Q: A methionine at the very tip of the target's chain lies on a strand in the binding site. The target is deoxycytidine triphosphate deaminase from the Bacteroidota/Chlorobiota group, possibly just one domain: MHLLSADDTRQRLDGLVHFDTQSSAARDGLDLTVAAVFAFTGPGQLDFGGDEERPAERRRLDPEKRAPDDDYGWWNLDAGSYAVRFNESVELSAGRLALLTPHERLLRTAAHHPVCALRAPREASEALEAVLSVGSAGVHIKENARLSTLLLFEEGG

The starting design is a 92-residue minibinder: GDITLDEEDLALFREMAEEFFEKAAESPEAARRFLRELPEDDETGRRVSEFLRRLGRIFLEEIAYFGRDDPEQRQALPRNFKSVMELLLSFR

The predicted pose of the binder on its target:
């Protein structure tokens, strides 16, 4: 089993905002950046067989600029659950596995998402998303905020 | 940098990860101390210890944050880490 470096992981990702900022000497993965935040507006449906499966209803939230000439806005989130979509995408072929992990910076804001395993096969067109749980104090997330880290693994070694 | 674990390394990693689970169930401080004091007496030990530290740090912040308010929550978080670790070990 081989955990890829940030440089090797870069070659497997599309949509990086700024590689030097998204890489860390203390971590081998690449930090992912927030492209969109969704509120859940209605329940999803799960069954045994899959024929009655329906994703939850959701609404894309608009970020708010703090000053009119700012290039980027903020999602000012109250306590609750949200879907977060990242700018980055990853294709996973046979023999590859990724972990989508919460960034330590996120945990310090009393918000989190679970560690998620991404398995092959995975198409680059599949959106990278996490379900974000926001604590009672809320959290303010700027466009392109680094709140998750992707770790990439290969078989062999 | 890169870390590569062979089958012998993965067997040692499983043993050390199970002890980490036990320490995490005791307290976040016990888990943090365990990661700090991992054996580095040979190259295999150093490589496996480095890998466990990198993965263990991902969950250590969750254990410390959520475990502060609820001891039962502190015990549940090592189960999630254990599930991820079992998946990685099956992947090879």
């Amino acid at each position: 089993m081989h955990l890829l470096s940030a440089d090797d992981t870069r070659q497997r990702l599309d949509g990086l905002v700024h590689f030097d900022t998204q890489s860390s000497a203390a971590r081998d993965g690449l930090d992912l950046t927030v492209a969109a935040v969704f509120a859940f507006t209605g329940p999803g449906q799960l069954d045994f067989g899959g024929d009655e499966e329906r994703p939850a209803e959701r609404r894309r939230l608009d970020p708010e600029k703090r000053a009119p000439d700012d290039d980027y806005g903020w999602w000012n989130l109250d306590a609750g659950s949200y879907a977060v979509r990242f700018n980055e995408s990853v294709e996973l072929s046979a023999g590859r596995l990724a972990l989508l992990t919460p960034h330590e910076r996120l945990l310090r804001t009393a918000a989190h998402h679970p560690v998620c395993a991404l398995r092959a096969p995975r198409e680059a067109s599949e959106a990278l998303e996490a379900v974000l749980s926001v604590g009672s104090a809320g959290v303010h997330i700027k466009e392109n905020a680094r709140l998750s880290t992707l770790l990439l693994f290969e078989e062999g070694g | 940098g890169d870390i590569t674990l062979d089958e012998e390394d993965l067997a040692l990693f499983r043993e050390m990860a199970e002890e980490f689970f036990e320490k995490a169930a005791e307290s976040p401080e016990a888990a943090r101390r365990f990661l700090r004091e991992l054996p580095e007496d040979d190259e295999t030990g150093r490589r496996v210890s480095e890998f466990l530290r990198r993965l263990g740090r991902i969950f250590l912040e969750e254990i410390a944050y959520f475990g502060r308010d609820d001891p039962e929550q502190r015990q549940a978080l090592p189960r999630n880490f254990k599930s991820v670790m079992e998946l990685l070990l099956s992947f090879r």

How do they meet?

A: The binder's first strand pairs with target M1 and L3, while its third and fourth helices cover neighboring strands and loops. These structures and all outcomes are computed, with nothing measured in a lab.

Q: Does G1Y, written G1->Y, weaken the interaction when combined as G1->Y + L5->I in the binder?

A: Yes, the predicted interaction weakens greatly, and the starting design stays. G1 grazes target D28, and L5 makes a backbone hydrogen bond with target M1. The variant cannot be placed reliably, so the cause is unclear.

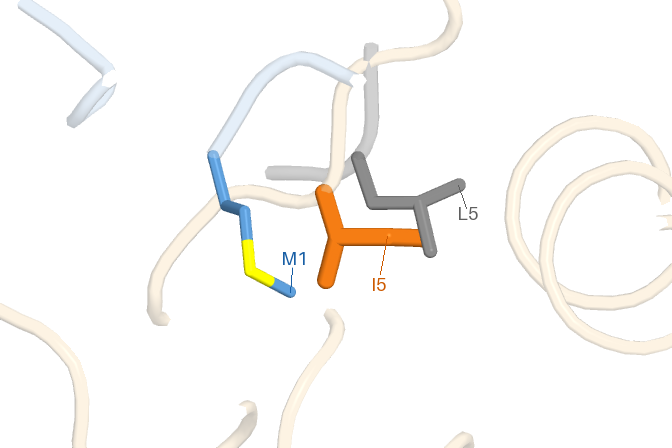
L5->I beside target M1, with the old side chain gray, the new one orange and target residues blue. Only one of the repeated predictions is pictured each time, with dashes for its possible hydrogen bonds; a bond that most other predictions lack is treated as absent in the text.

Q: Would I58->F + F66->Y be a step backward?

A: Yes, predicted binding worsens. On the third helix, I58 rests against target T101 and F66 against target H112. Larger side chains may fit poorly, though the variant's placement is too uncertain to tell.

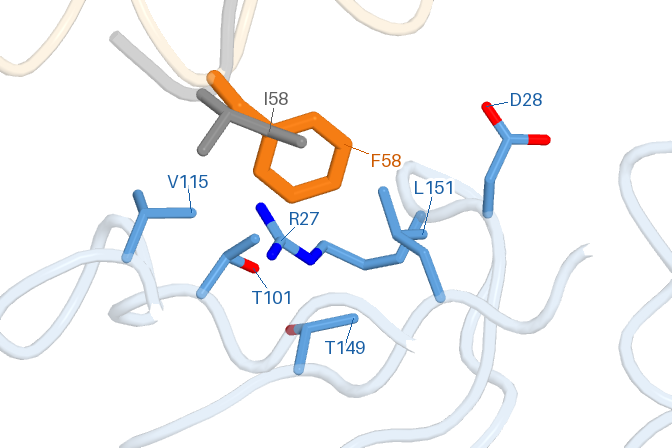
I58->F near target T101, V115 and L151.

Q: How does F66->V + F91->M compare with the starting design?

A: It is predicted to outperform it and becomes the working design. V66 still meets target H112. In the final loop, M91 keeps target M1, L97, F153, E154 and E155 but gives up G95 and R96. Neither position seems to need a ring, though the contacts don't explain the gain.

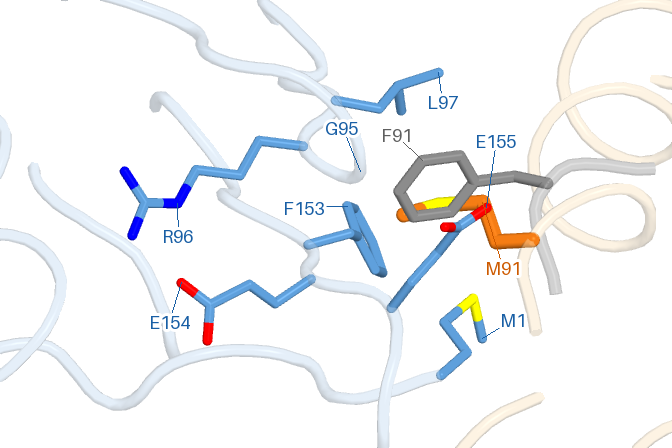
F91->M among target M1, L97 and F153.

Q: Does I3->V + R54->T do anything to binding?

A: Yes, it weakens modelled binding. V3 preserves the backbone pairing with target L3, but on the third helix, T54 loses arginine's salt bridge to target D28. That lost charge pair is a plausible cause.

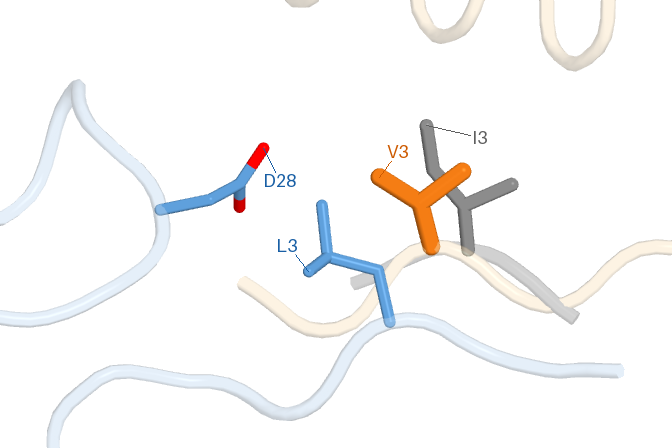
I3->V near target L3 and D28.

Q: In which direction does E61->N + E62->Q push binding?

A: Upward, by prediction, and both mutations are kept. On the third helix, N61 only brushes target E104 and L107, while Q62 settles against target P102, which glutamate merely grazed. Shedding two negative charges near the acidic E104 may help.

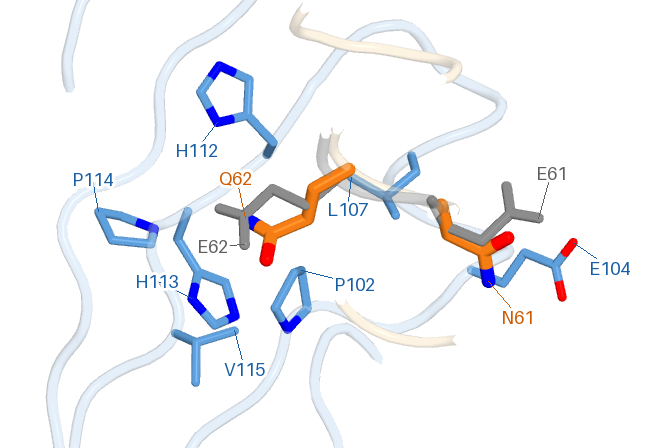
E61->N + E62->Q near target P102, E104 and L107.

Q: In your opinion, does I3->V + F51->Y move affinity up or down?

A: Down, as computed. V3 still pairs with target L3, and Y51, on the third helix, keeps phenylalanine's contacts with target M1, L3 and F153. However, the binder's M91 and R92 both let go of target M1. A hydroxyl may suit this greasy patch poorly, but V3 could also be responsible.

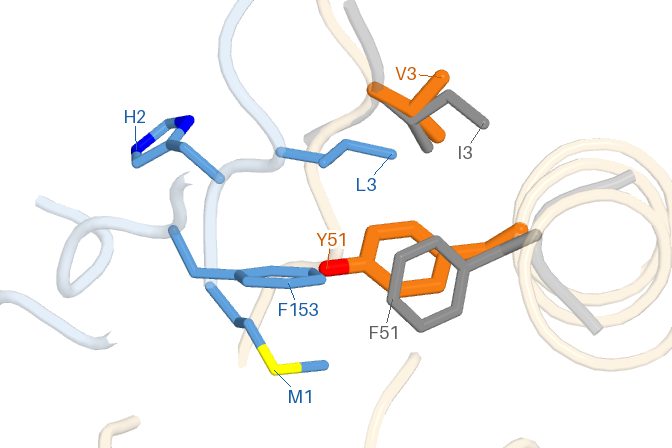
I3->V + F51->Y beside target M1, L3 and F153.

Q: Does E50->R + Q62->M weaken the interaction?

A: No, the predicted interaction tightens, and this becomes the working design. M62 keeps target P102 and adds L107, both natural partners for a nonpolar side chain. Position 50, on the same helix, has no lasting target contact before or after, though its charge reversal could contribute.

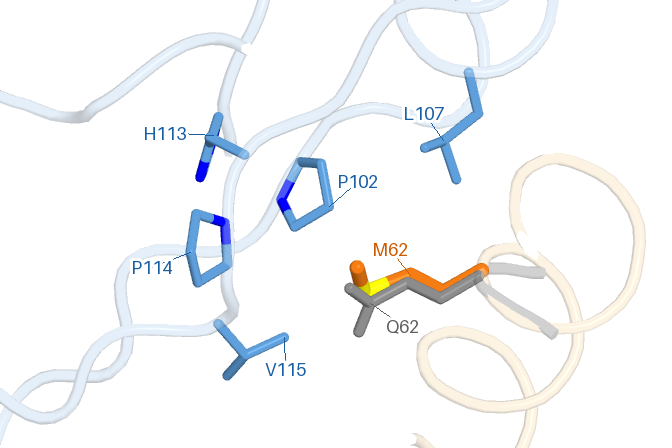
Q62->M beside target P102 and L107.

Q: Would T4->A + M91->P set the binder back?

A: Yes, binding is expected to worsen. On the first strand, A4 touches target H2 but lacks threonine's hydrogen bond to it. P91 keeps target E155 while losing L97, F153 and E154, and neighboring R92 loses its backbone bond to target G156. Either mutation could account for the drop.

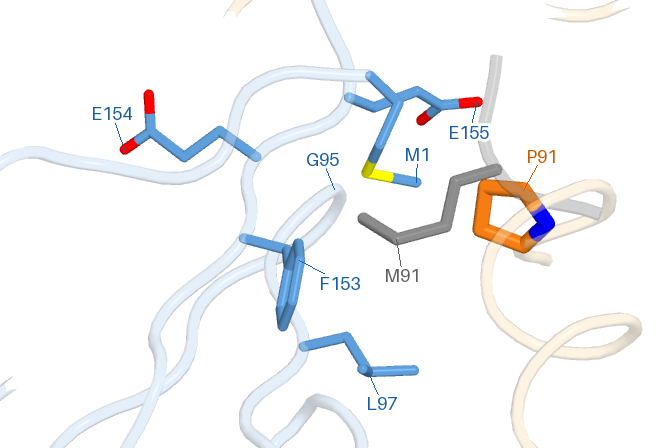
M91->P near target L97, F153 and E155.

Q: Evaluate I58->K + R92->W against the working design.

A: It is predicted to underperform badly, with no dependable placement. Lysine puts a charge where I58 lies against target T101, and tryptophan adds a bulky ring at the chain's end, where R92's backbone bonds to target G156. Either might disrupt the fit.

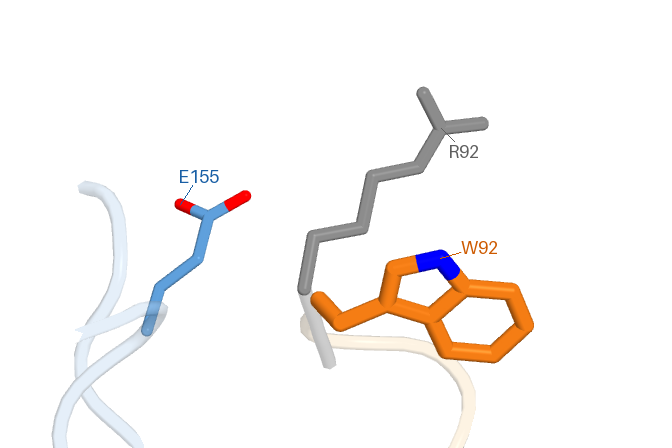
R92->W near target E155.

Q: Does R54->Q + R92->K affect binding at all?

A: Yes, predicted binding weakens. K92 keeps the backbone bond to target G156 and adds one to M1. Q54 hydrogen-bonds to target D28, but the salt bridge and the contact with target A26 disappear, as does binder G1's backbone bond to A26. Together with T54, this suggests that a neutral residue is a poor substitute here.

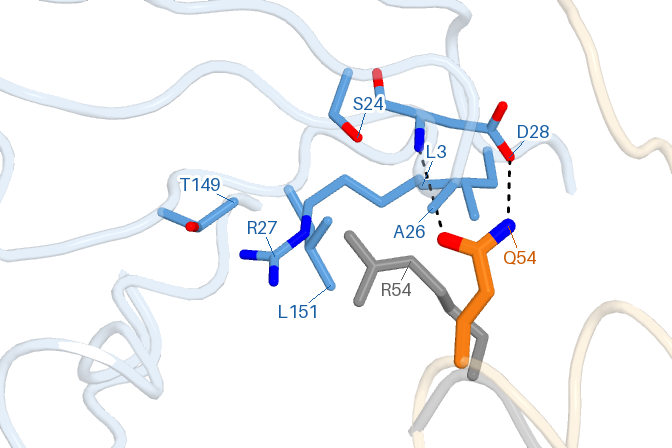
R54->Q near target A26 and D28.

Q: Which way does M62->F + M91->K push binding?

A: Steeply downward in the prediction, leaving no trustworthy arrangement. A rigid ring may not fit where M62 meets target P102 and L107. Lysine could suit target E154 and E155, but it also brings charge to the hydrophobic L97 and F153.

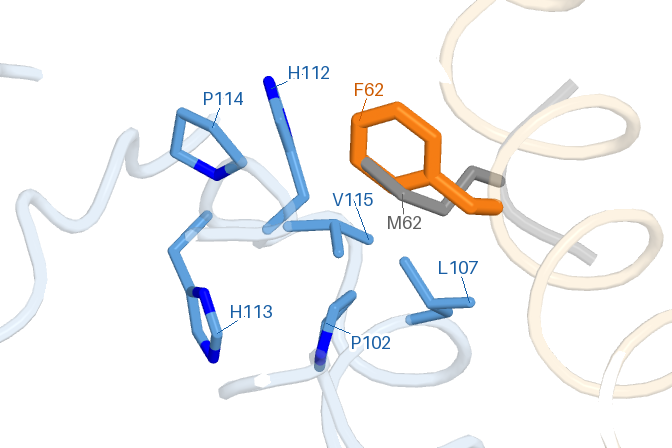
M62->F near target P102, L107 and H112.

Q: Would you say F81->I + M91->A raises or lowers affinity?

A: It lowers computed affinity sharply, and where the variant sits is uncertain. F81, on the fourth helix, touches target V115, and M91 covers target L97 and F153. Shrinking both presumably strips away hydrophobic contact.

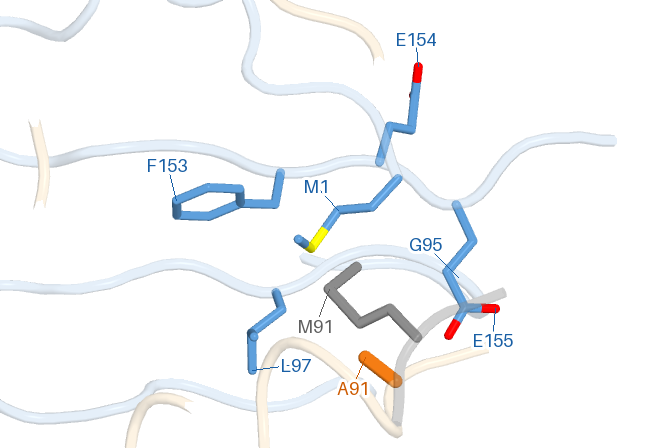
M91->A near target M1, L97 and F153.

Q: Does D2->E + L5->A loosen the interaction?

A: Yes, greatly, according to the model, which cannot settle on a placement. D2 hydrogen-bonds to target H2 and touches L4 and S5, while L5 pairs with target M1. Both are in or beside the first strand, so disturbed pairing is one possibility.

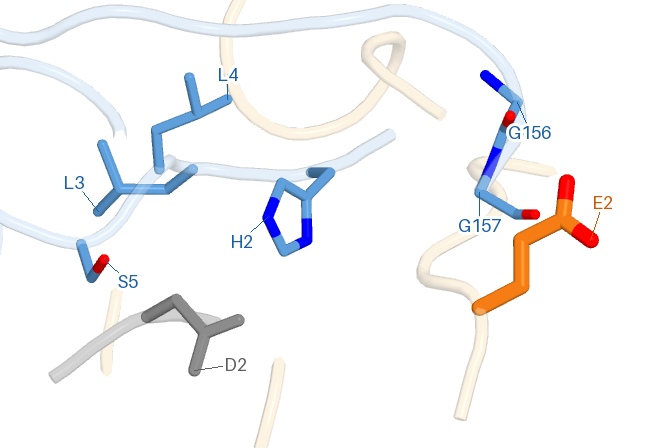
D2->E, laid onto the earlier design's pose, near target H2, L4 and S5.

Q: Would F51->Y + I58->L be a step backward?

A: Yes, a large one in predicted binding. Y51 again keeps target M1, L3 and F153, while L58 shifts from target T101 to L151. Binder G1 loses its bond to target A26, and I3 its packing against target L3. These modest shifts don't fully explain so large a drop.

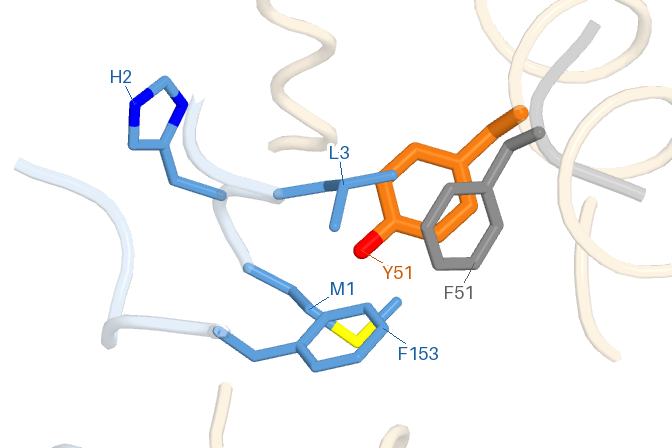
F51->Y beside target M1, L3 and F153.

Q: How does L55->V + V84->I compare with the working design?

A: It is predicted to do better, and both mutations are kept. On the third helix, V55 gives up leucine's faint contacts with target L99, L151 and F153. On the fourth, I84 keeps target L99 and also reaches V115, so its extra carbon may fill that hydrophobic surface better.

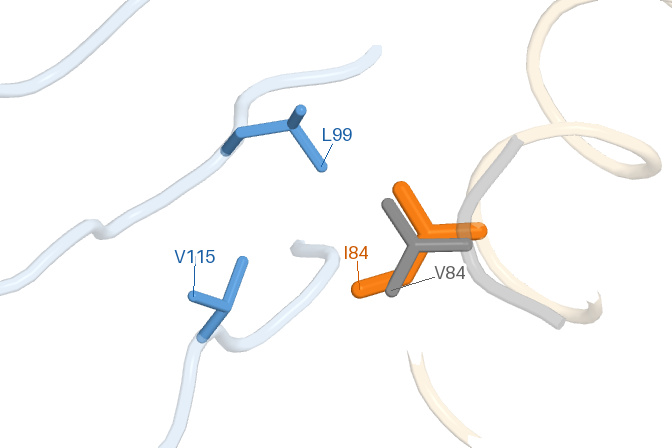
V84->I beside target L99 and V115.

Q: Which design is best overall?

A: That last variant, which is predicted to bind far better than the start, with a confidently modelled interface. It carries E50->R + L55->V + E61->N + E62->M + F66->V + V84->I + F91->M: GDITLDEEDLALFREMAEEFFEKAAESPEAARRFLRELPEDDETGRRVSRFLRRVGRIFLNMIAYVGRDDPEQRQALPRNFKSIMELLLSMR

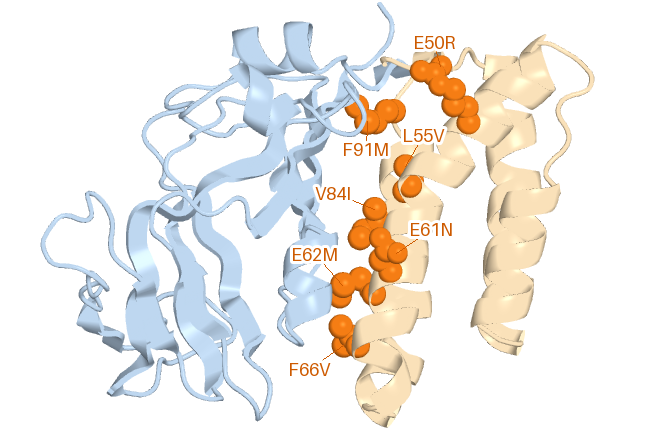
The final complex, with the target pale blue, the binder pale orange and side chains that differ from the start as orange spheres.

Q: What does this target want from a binder?

A: The predictions favor a strand paired with target M1 and L3, with binder T4 hydrogen-bonded to target H2, and an arginine at 54 facing target D28. They also favor broad hydrophobic coverage: F51 on target M1, L3 and F153; I58 on target T101; M62 on target P102 and L107; F81 and I84 around target V115; and M91 on target L97 and F153. A neutral residue suits 61, and valine suffices at 66.

They disfavor tyrosine at 51, neutral replacements at 54, phenylalanine, lysine or leucine at 58, a ring at 62, small or charged residues at 91, and the changes tried along the first strand. Because every variant carries two mutations, each single-position preference remains an inference.